Designing a nanobody against an archaeal peroxiredoxin

The target is a peroxiredoxin from Archaea, with the sequence: MEKLGIFVTTDKYFDHVVELAKSAKRANKEVEVFLTAQGVLNVKNPRFKELLDVANVSLCEVGYKRYVGEGLDKLEKEESPVEGLTYKDFATQGKNAEILTEVDRYVVF

The starting nanobody, numbered sequentially along its chain, is: EVQLVESGGGLVQAGESLRLSCAASGSVSVDNLVGWYRQPPGKQREGVAAIFPFGQIWYAESVKGRFAISKANAKNTVYLQMNSLRPEDTAVYYCKVTTVEGSYWGQGTQVTVSS

A model of the two together, with the target as the first chain:
Amino acid sequence: MEKLGIFVTTDKYFDHVVELAKSAKRANKEVEVFLTAQGVLNVKNPRFKELLDVANVSLCEVGYKRYVGEGLDKLEKEESPVEGLTYKDFATQGKNAEILTEVDRYVVF
Amino acid sequence: EVQLVESGGGLVQAGESLRLSCAASGSVSVDNLVGWYRQPPGKQREGVAAIFPFGQIWYAESVKGRFAISKANAKNTVYLQMNSLRPEDTAVYYCKVTTVEGSYWGQGTQVTVSS
Repeated sequence: MEKLGIFVTTDKYFDHVVELAKSAKRANKEVEVFLTAQGVLNVKNPRFKELLDVANVSLCEVGYKRYVGEGLDKLEKEESPVEGLTYKDFATQGKNAEILTEVDRYVVF
Repeated sequence: EVQLVESGGGLVQAGESLRLSCAASGSVSVDNLVGWYRQPPGKQREGVAAIFPFGQIWYAESVKGRFAISKANAKNTVYLQMNSLRPEDTAVYYCKVTTVEGSYWGQGTQVTVSS
């Protein structure tokens, strides 16, 4: 199965990210989304759950602490402050980051 | 067309170091998702290290602290510094560049670490 990487660096264009992920899923592709820089703000977007339905989502923990900064006591306890994610989704080192090394192509928002 | 050419492999003793290079040519730039992979004898190819498009670096747990990936965009080249080599590091090492249009692989370079 072809793997598409979507690297999201901004809180703009999230509608386009969601629609691309849905289209790729309909085309039987595995979708891997990584939120970094200001892109981490998209966890607060009303459409974030729609993305979770069609893609594996992870994010930069440093960026989350800097730009979102909510529920940090949960992160200290190795828990996710974001509904639909687990603690392992908050790091670039680990299993989710390994999956991103295996994408066949990628796009950047 | 696109060529990725690995070099720097060879036979070394355990504990020694090697530096691998991967020179990209043609229309592909190492200013993309780049990585090193290896295939040990009789095993599946596995990821070793990668640099993501925004400079974040990933290492496989088995090489963390011993290997260092880097790149020089001006030379269109990716490197893998391999220190404290072990016999289990013996493999064919491949570089890979992943772009918006697809992925490109080198032909591989043999690394053999004797005990």

All structures and binding outcomes here are computed predictions, not measurements.

Round 1 tests P53G/S103Y, and the variant is a weaker predicted binder than its parent, the starting design. The binder's Pro53, in CDR2, rests against target Phe7 and Tyr106, whereas glycine offers only a backbone hydrogen bond to Tyr106. In CDR3, Ser103 hydrogen bonds to the backbone of target Asp104, while tyrosine merely leans on that residue. New backbone bonds between CDR3 and target Tyr106 apparently do not compensate, though neither mutation can be blamed alone.

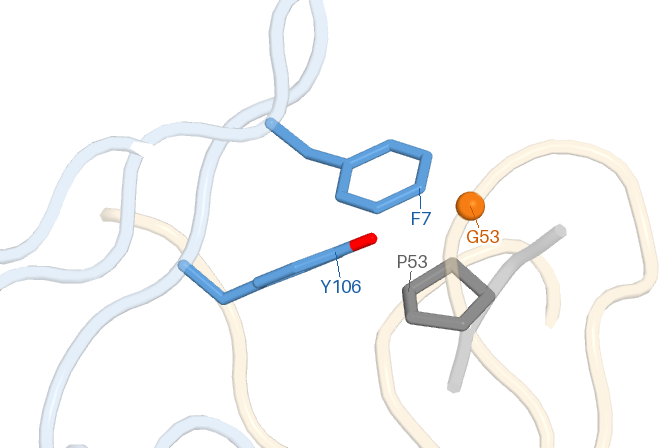
P53G beside target Phe7 and Tyr106, with the old side chain in gray, the new in orange and target residues in blue. Each close-up shows one of several predicted models, with close polar atoms joined by dashes; the text follows the consensus of the predictions, so the two can differ.

In the F52K variant of round 2, predicted recognition of the target is far poorer than in the parent. The binder's Phe52, in CDR2, lies against Ala97, Leu100 and Thr101 on a target helix. With lysine, the model cannot place the binder reliably, plausibly because a charged group is costly to bury on this largely nonpolar patch.

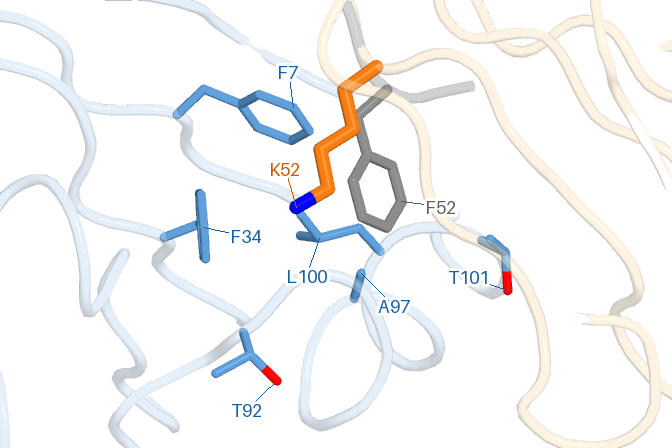
F52K with target Phe7, Phe34, Thr92, Ala97, Leu100 and Thr101.

Round 3 makes T99L, which, per the model, probably impairs recognition. The binder's Thr99, in CDR3, only grazes target Asp104, Arg105 and Tyr106. Leucine gains a backbone hydrogen bond with Tyr106, so the contacts do not explain the decline.

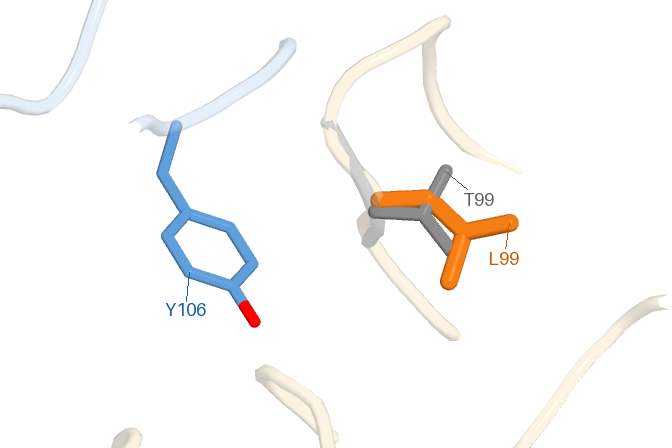
T99L beside target Tyr106.

With L33F/F52K in round 4, modelled engagement with the target likely fades sharply. The parent's Leu33, in CDR1, touches target Tyr106, and its Phe52 covers the neighboring helix, but the variant has no dependable binding position. Since F52K does this by itself, the round says little about phenylalanine at position 33.

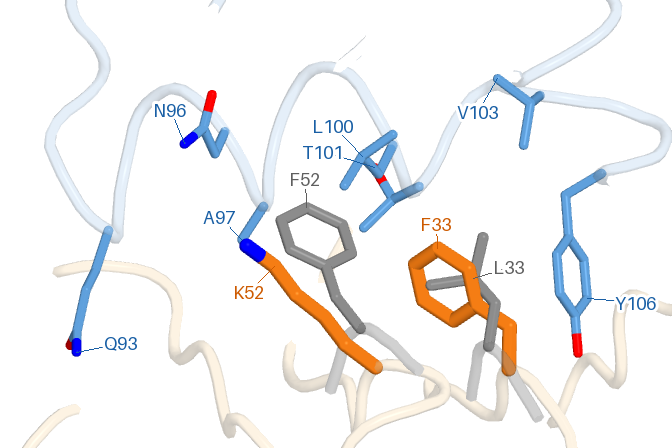
L33F/F52K among target residues including Ala97, Leu100, Thr101 and Tyr106.

Round 5 tries L33V, and the calculations indicate that it strongly disfavors complex formation. The binder's Leu33 reaches the ring of target Tyr106, while with valine no reliable complex emerges. Valine is also hydrophobic, but it is shorter and branches nearer the backbone, which suggests that reach and shape matter here.

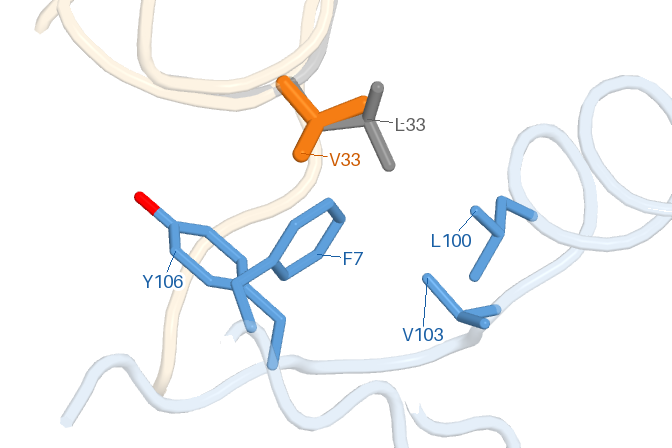
L33V with target Phe7, Leu100, Val103 and Tyr106.

The binder with V100L/G102D/S103Y, in round 6, is predicted to be much weaker than the parent. In the parent's CDR3, Val100 and Gly102 only brush the target around Arg105, and Ser103 bonds to the backbone of target Asp104. The variant cannot be positioned with confidence. Three larger side chains may crowd the loop, but their separate effects are unknown.

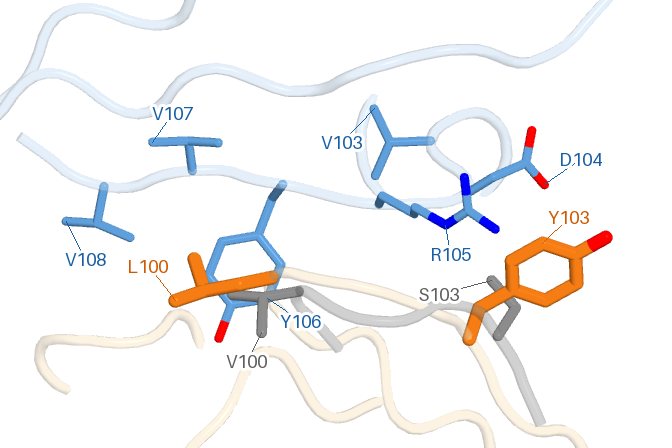
V100L and S103Y beside target Val103 through Val108.

In the L33R/I57A variant of round 7, predicted recognition is far poorer. The parent's Leu33 contacts target Tyr106, and its Ile57, in CDR2, makes a backbone hydrogen bond to target Gln93. The variant yields no trustworthy complex. Alanine could still make a backbone bond, so arginine at the sensitive position 33 is the likelier cause, though it is not tested alone.

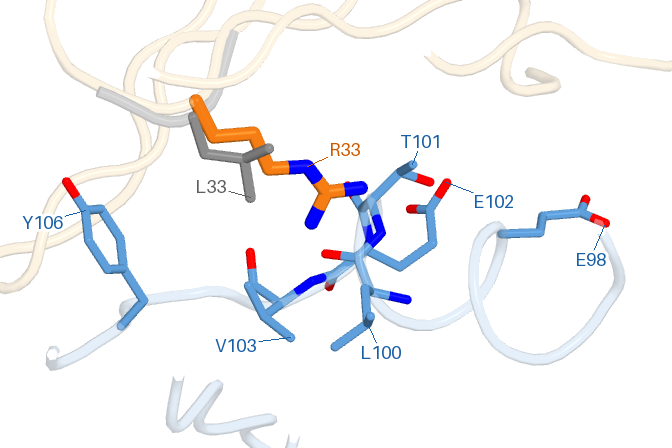
L33R, with the variant laid onto the parent's pose, near target residues including Leu100, Thr101, Val103 and Tyr106.

Round 8 introduces V100T/E101R, which, per the model, probably enhances recognition. The binder's Thr100 settles against target Tyr106, which valine only skimmed, and its Thr99 gains a backbone hydrogen bond with the same residue. Binder position 101 hardly meets target Arg105 as either glutamate or arginine. A better seating of CDR3 may outweigh the contacts that binder Phe54 loses with target Phe7 and Thr36, although the credit cannot be divided between the mutations. This variant becomes the parent.

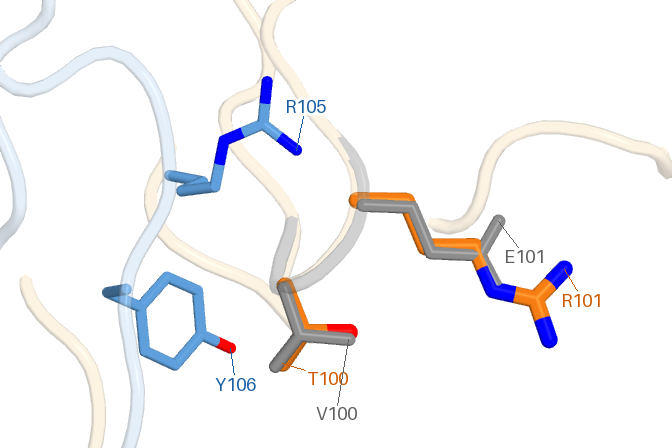
V100T/E101R beside target Arg105 and Tyr106.

With F52A/T99I/T100A in round 9, modelled engagement likely falls steeply. In the parent, Phe52 covers target Leu100 and Thr101, while Thr99 and Thr100 meet target Tyr106. The model finds no convincing arrangement for the variant. Removing the aromatic ring could leave a cavity, but the CDR3 mutations may also contribute.

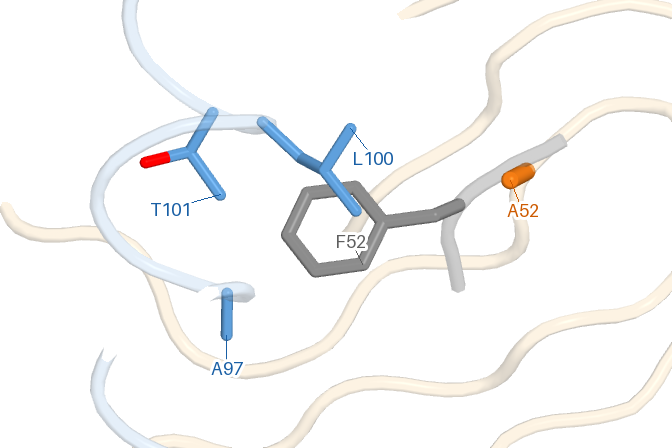
F52A facing target Ala97, Leu100 and Thr101.

Round 10 tests P53K, which is calculated to disfavor complex formation strongly. The binder's Pro53 fits against target Phe7 and Tyr106, whereas lysine makes only glancing contact with Tyr106 and Val108. The hydrogen bond from binder Lys96 to the backbone of target Thr101 also disappears. A compact, nonpolar ring seems to suit this aromatic surface better than a flexible, charged chain.

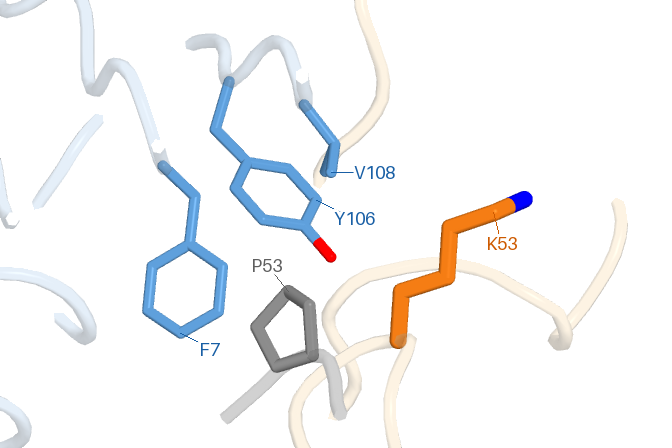
P53K with target Phe7, Tyr106 and Val108.

The binder with W58H, in round 11, is a weaker predicted partner than the parent. Its Trp58, in CDR2, hydrogen bonds to the backbone of target Gly94 and spans Ala97, Glu98 and Thr101. Histidine keeps that bond and touches Gly94, Ala97 and Glu98, but no longer reaches Thr101, and binder Lys96 loses its bond there too. The larger ring system probably matters because it covers more of the helix.

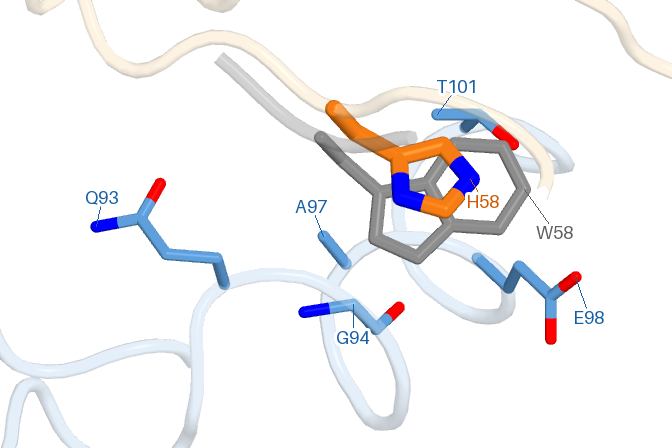
W58H with target Gln93, Gly94, Ala97, Glu98 and Thr101.

In the T100I variant of round 12, predicted recognition is poorer than in the parent. The binder's residue 100 leaves target Tyr106 for Val107 and forms a backbone hydrogen bond to Arg105, while binder Ala50 loses touch with target Thr101. The bulkier side chain may shift the loop into a less favorable position.

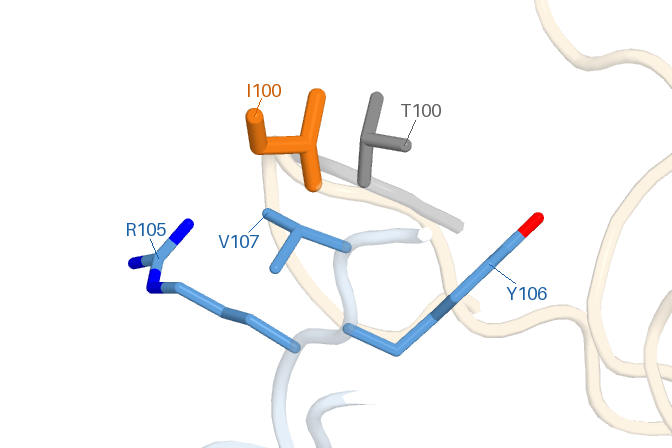
T100I with target Arg105, Tyr106 and Val107.

Round 13 makes F54M/T99D, which, per the model, probably leaves recognition intact. In the binder's CDR2, Met54 keeps the contacts of phenylalanine with target Thr9 and Val108 and adds Thr36. Binder Asp99 retains the backbone bond with target Tyr106, although binder Thr100 slips off that residue. The mutations may each be tolerated or may offset one another, and neither is carried forward.

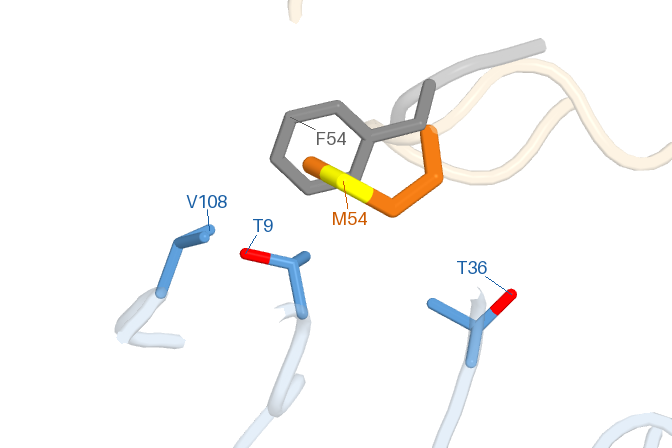
F54M with target Thr9, Thr36 and Val108.

With S103E in round 14, modelled engagement likely fades. The binder's Ser103 hydrogen bonds to the backbone of target Asp104. Glutamate gives up this bonding and brings a negative charge close to the aspartate, so repulsion is a reasonable explanation.

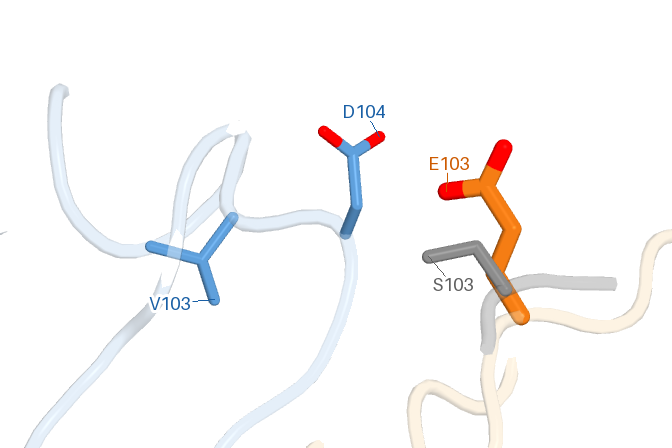
S103E beside target Val103 and Asp104.

Round 15 tries T99S/R101D/S103T, and the calculations indicate that it favors complex formation. The binder's Thr103 keeps a hydrogen bond to the backbone of target Asp104, though the bond between the two backbones is lost, as is that from binder position 99 to target Tyr106. Binder Asp101 could complement target Arg105 in charge, but the two scarcely touch. Elsewhere, the binder's framework Tyr37 gains a hydrogen bond to target Thr101, its Pro53 reaches target Val108, and its Phe54 trades Val108 for Phe7. The gain may come from this overall resettling, with no single mutation isolated. This variant becomes the parent.

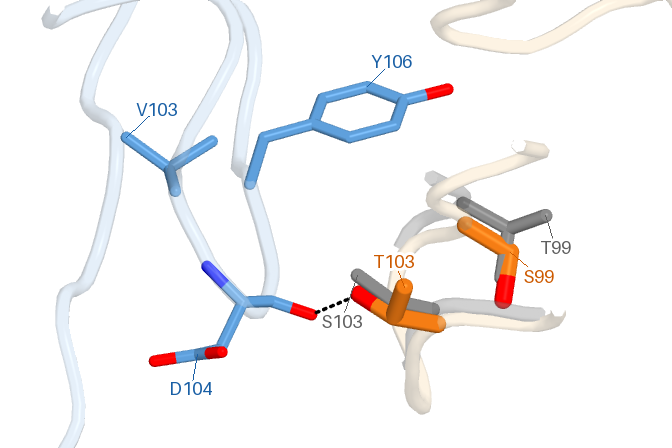
T99S and S103T with target Val103, Asp104 and Tyr106.

The binder with Q56M, in round 16, is predicted to be stronger than the parent. Its Gln56, in CDR2, hydrogen bonds to target Thr36, whereas methionine lies against target Phe34. A flexible, nonpolar chain on an aromatic ring is presumably worth more here than a polar bond for which water can compete. Q56M is kept in the new parent.

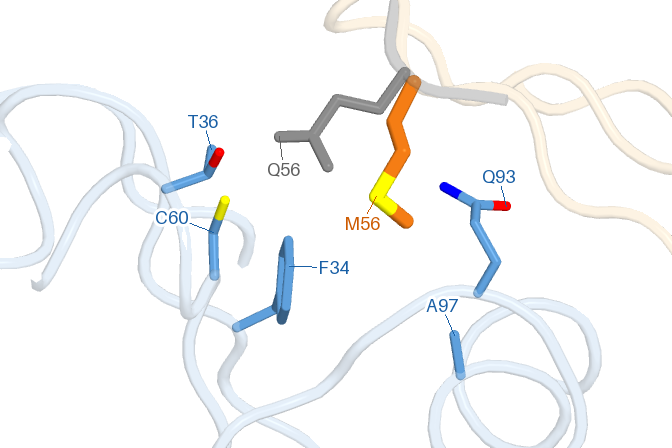
Q56M with target Phe34, Thr36, Cys60, Gln93 and Ala97.

In the F54D/T100L/T103P variant of round 17, predicted recognition is far poorer. The parent's Phe54 contacts target Phe7, Phe34 and Thr36, while aspartate barely reaches Phe7. Binder Leu100 exchanges contact with target Tyr106 for a backbone bond to Arg105, and binder Pro103 touches target Asp104 without hydrogen bonding to it. The binder's Leu33, Tyr37 and Ala50 each lose an interaction with target Thr101. Charge on the aromatic patch is a plausible cause, but all three mutations could take part.

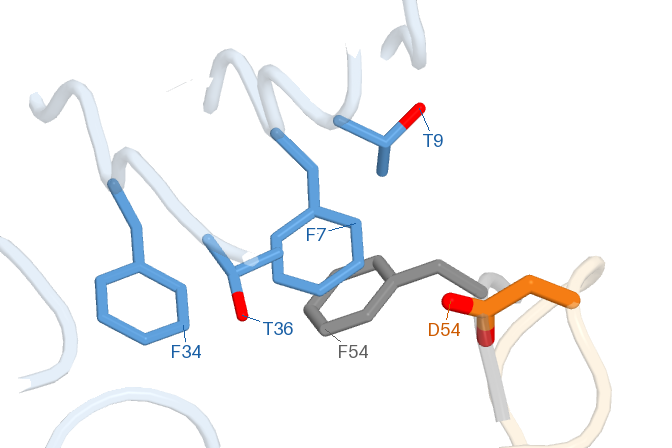
F54D with target Phe7, Thr9, Phe34 and Thr36.

Round 18 tests F52M/Y59A, which, per the model, probably impairs recognition. The binder's Phe52 now bridges target Phe7, Leu100 and Thr101, and methionine retains only Leu100. Binder position 59 is marginal to target Gly94 as either tyrosine or alanine, yet the adjacent Trp58 loses its bond to that glycine, and binder Pro53 leaves target Val108. Poorer filling at position 52 is the more direct explanation, though Y59A may contribute.

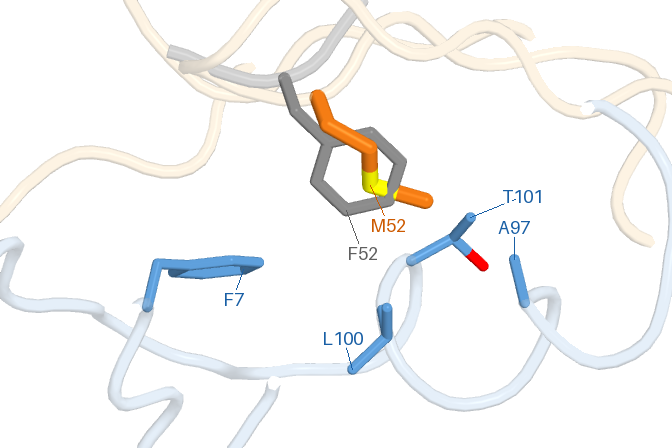
F52M with target Phe7, Ala97, Leu100 and Thr101.

The best design overall is the variant from round 16, which carries Q56M/T99S/V100T/E101D/S103T relative to the start. It is predicted to bind far better than the starting nanobody, and its interface is modelled with confidence. Its sequence is: EVQLVESGGGLVQAGESLRLSCAASGSVSVDNLVGWYRQPPGKQREGVAAIFPFGMIWYAESVKGRFAISKANAKNTVYLQMNSLRPEDTAVYYCKVTSTDGTYWGQGTQVTVSS

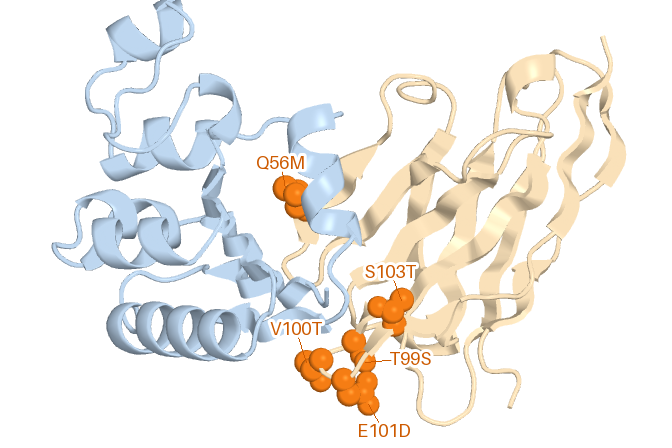
The final complex, with the target in pale blue, the binder in pale orange and the side chains that differ from the start as orange spheres.

For this target, the predictions favor a binder that covers the nonpolar surface of Phe7, Phe34, Tyr106 and Val108 together with the helix around Ala97, Leu100 and Thr101. Most of that coverage comes from the binder's CDR2, with an aromatic ring at 52, a compact proline at 53, a large nonpolar side chain at 54, methionine at 56 and tryptophan at 58. Leucine is favored at binder position 33, and the binder's Asn32, Tyr37 and Lys96 add hydrogen bonds to target Tyr106 and Thr101.

Along target Asp104 to Tyr106, the predictions favor small, polar side chains in CDR3: serine or threonine at 99, threonine at 100, and a small hydroxyl-bearing residue at 103 that can bond to the target backbone. Position 101 appears in improved designs with either charge. The changes to avoid are lysine at binder positions 52 and 53, smaller side chains at 33, 52 and 58, bulky hydrophobic residues at 99 and 100, and a negative charge at 103. Charge at 33 or 54 also looks unfavorable, although that evidence comes only from combined mutations.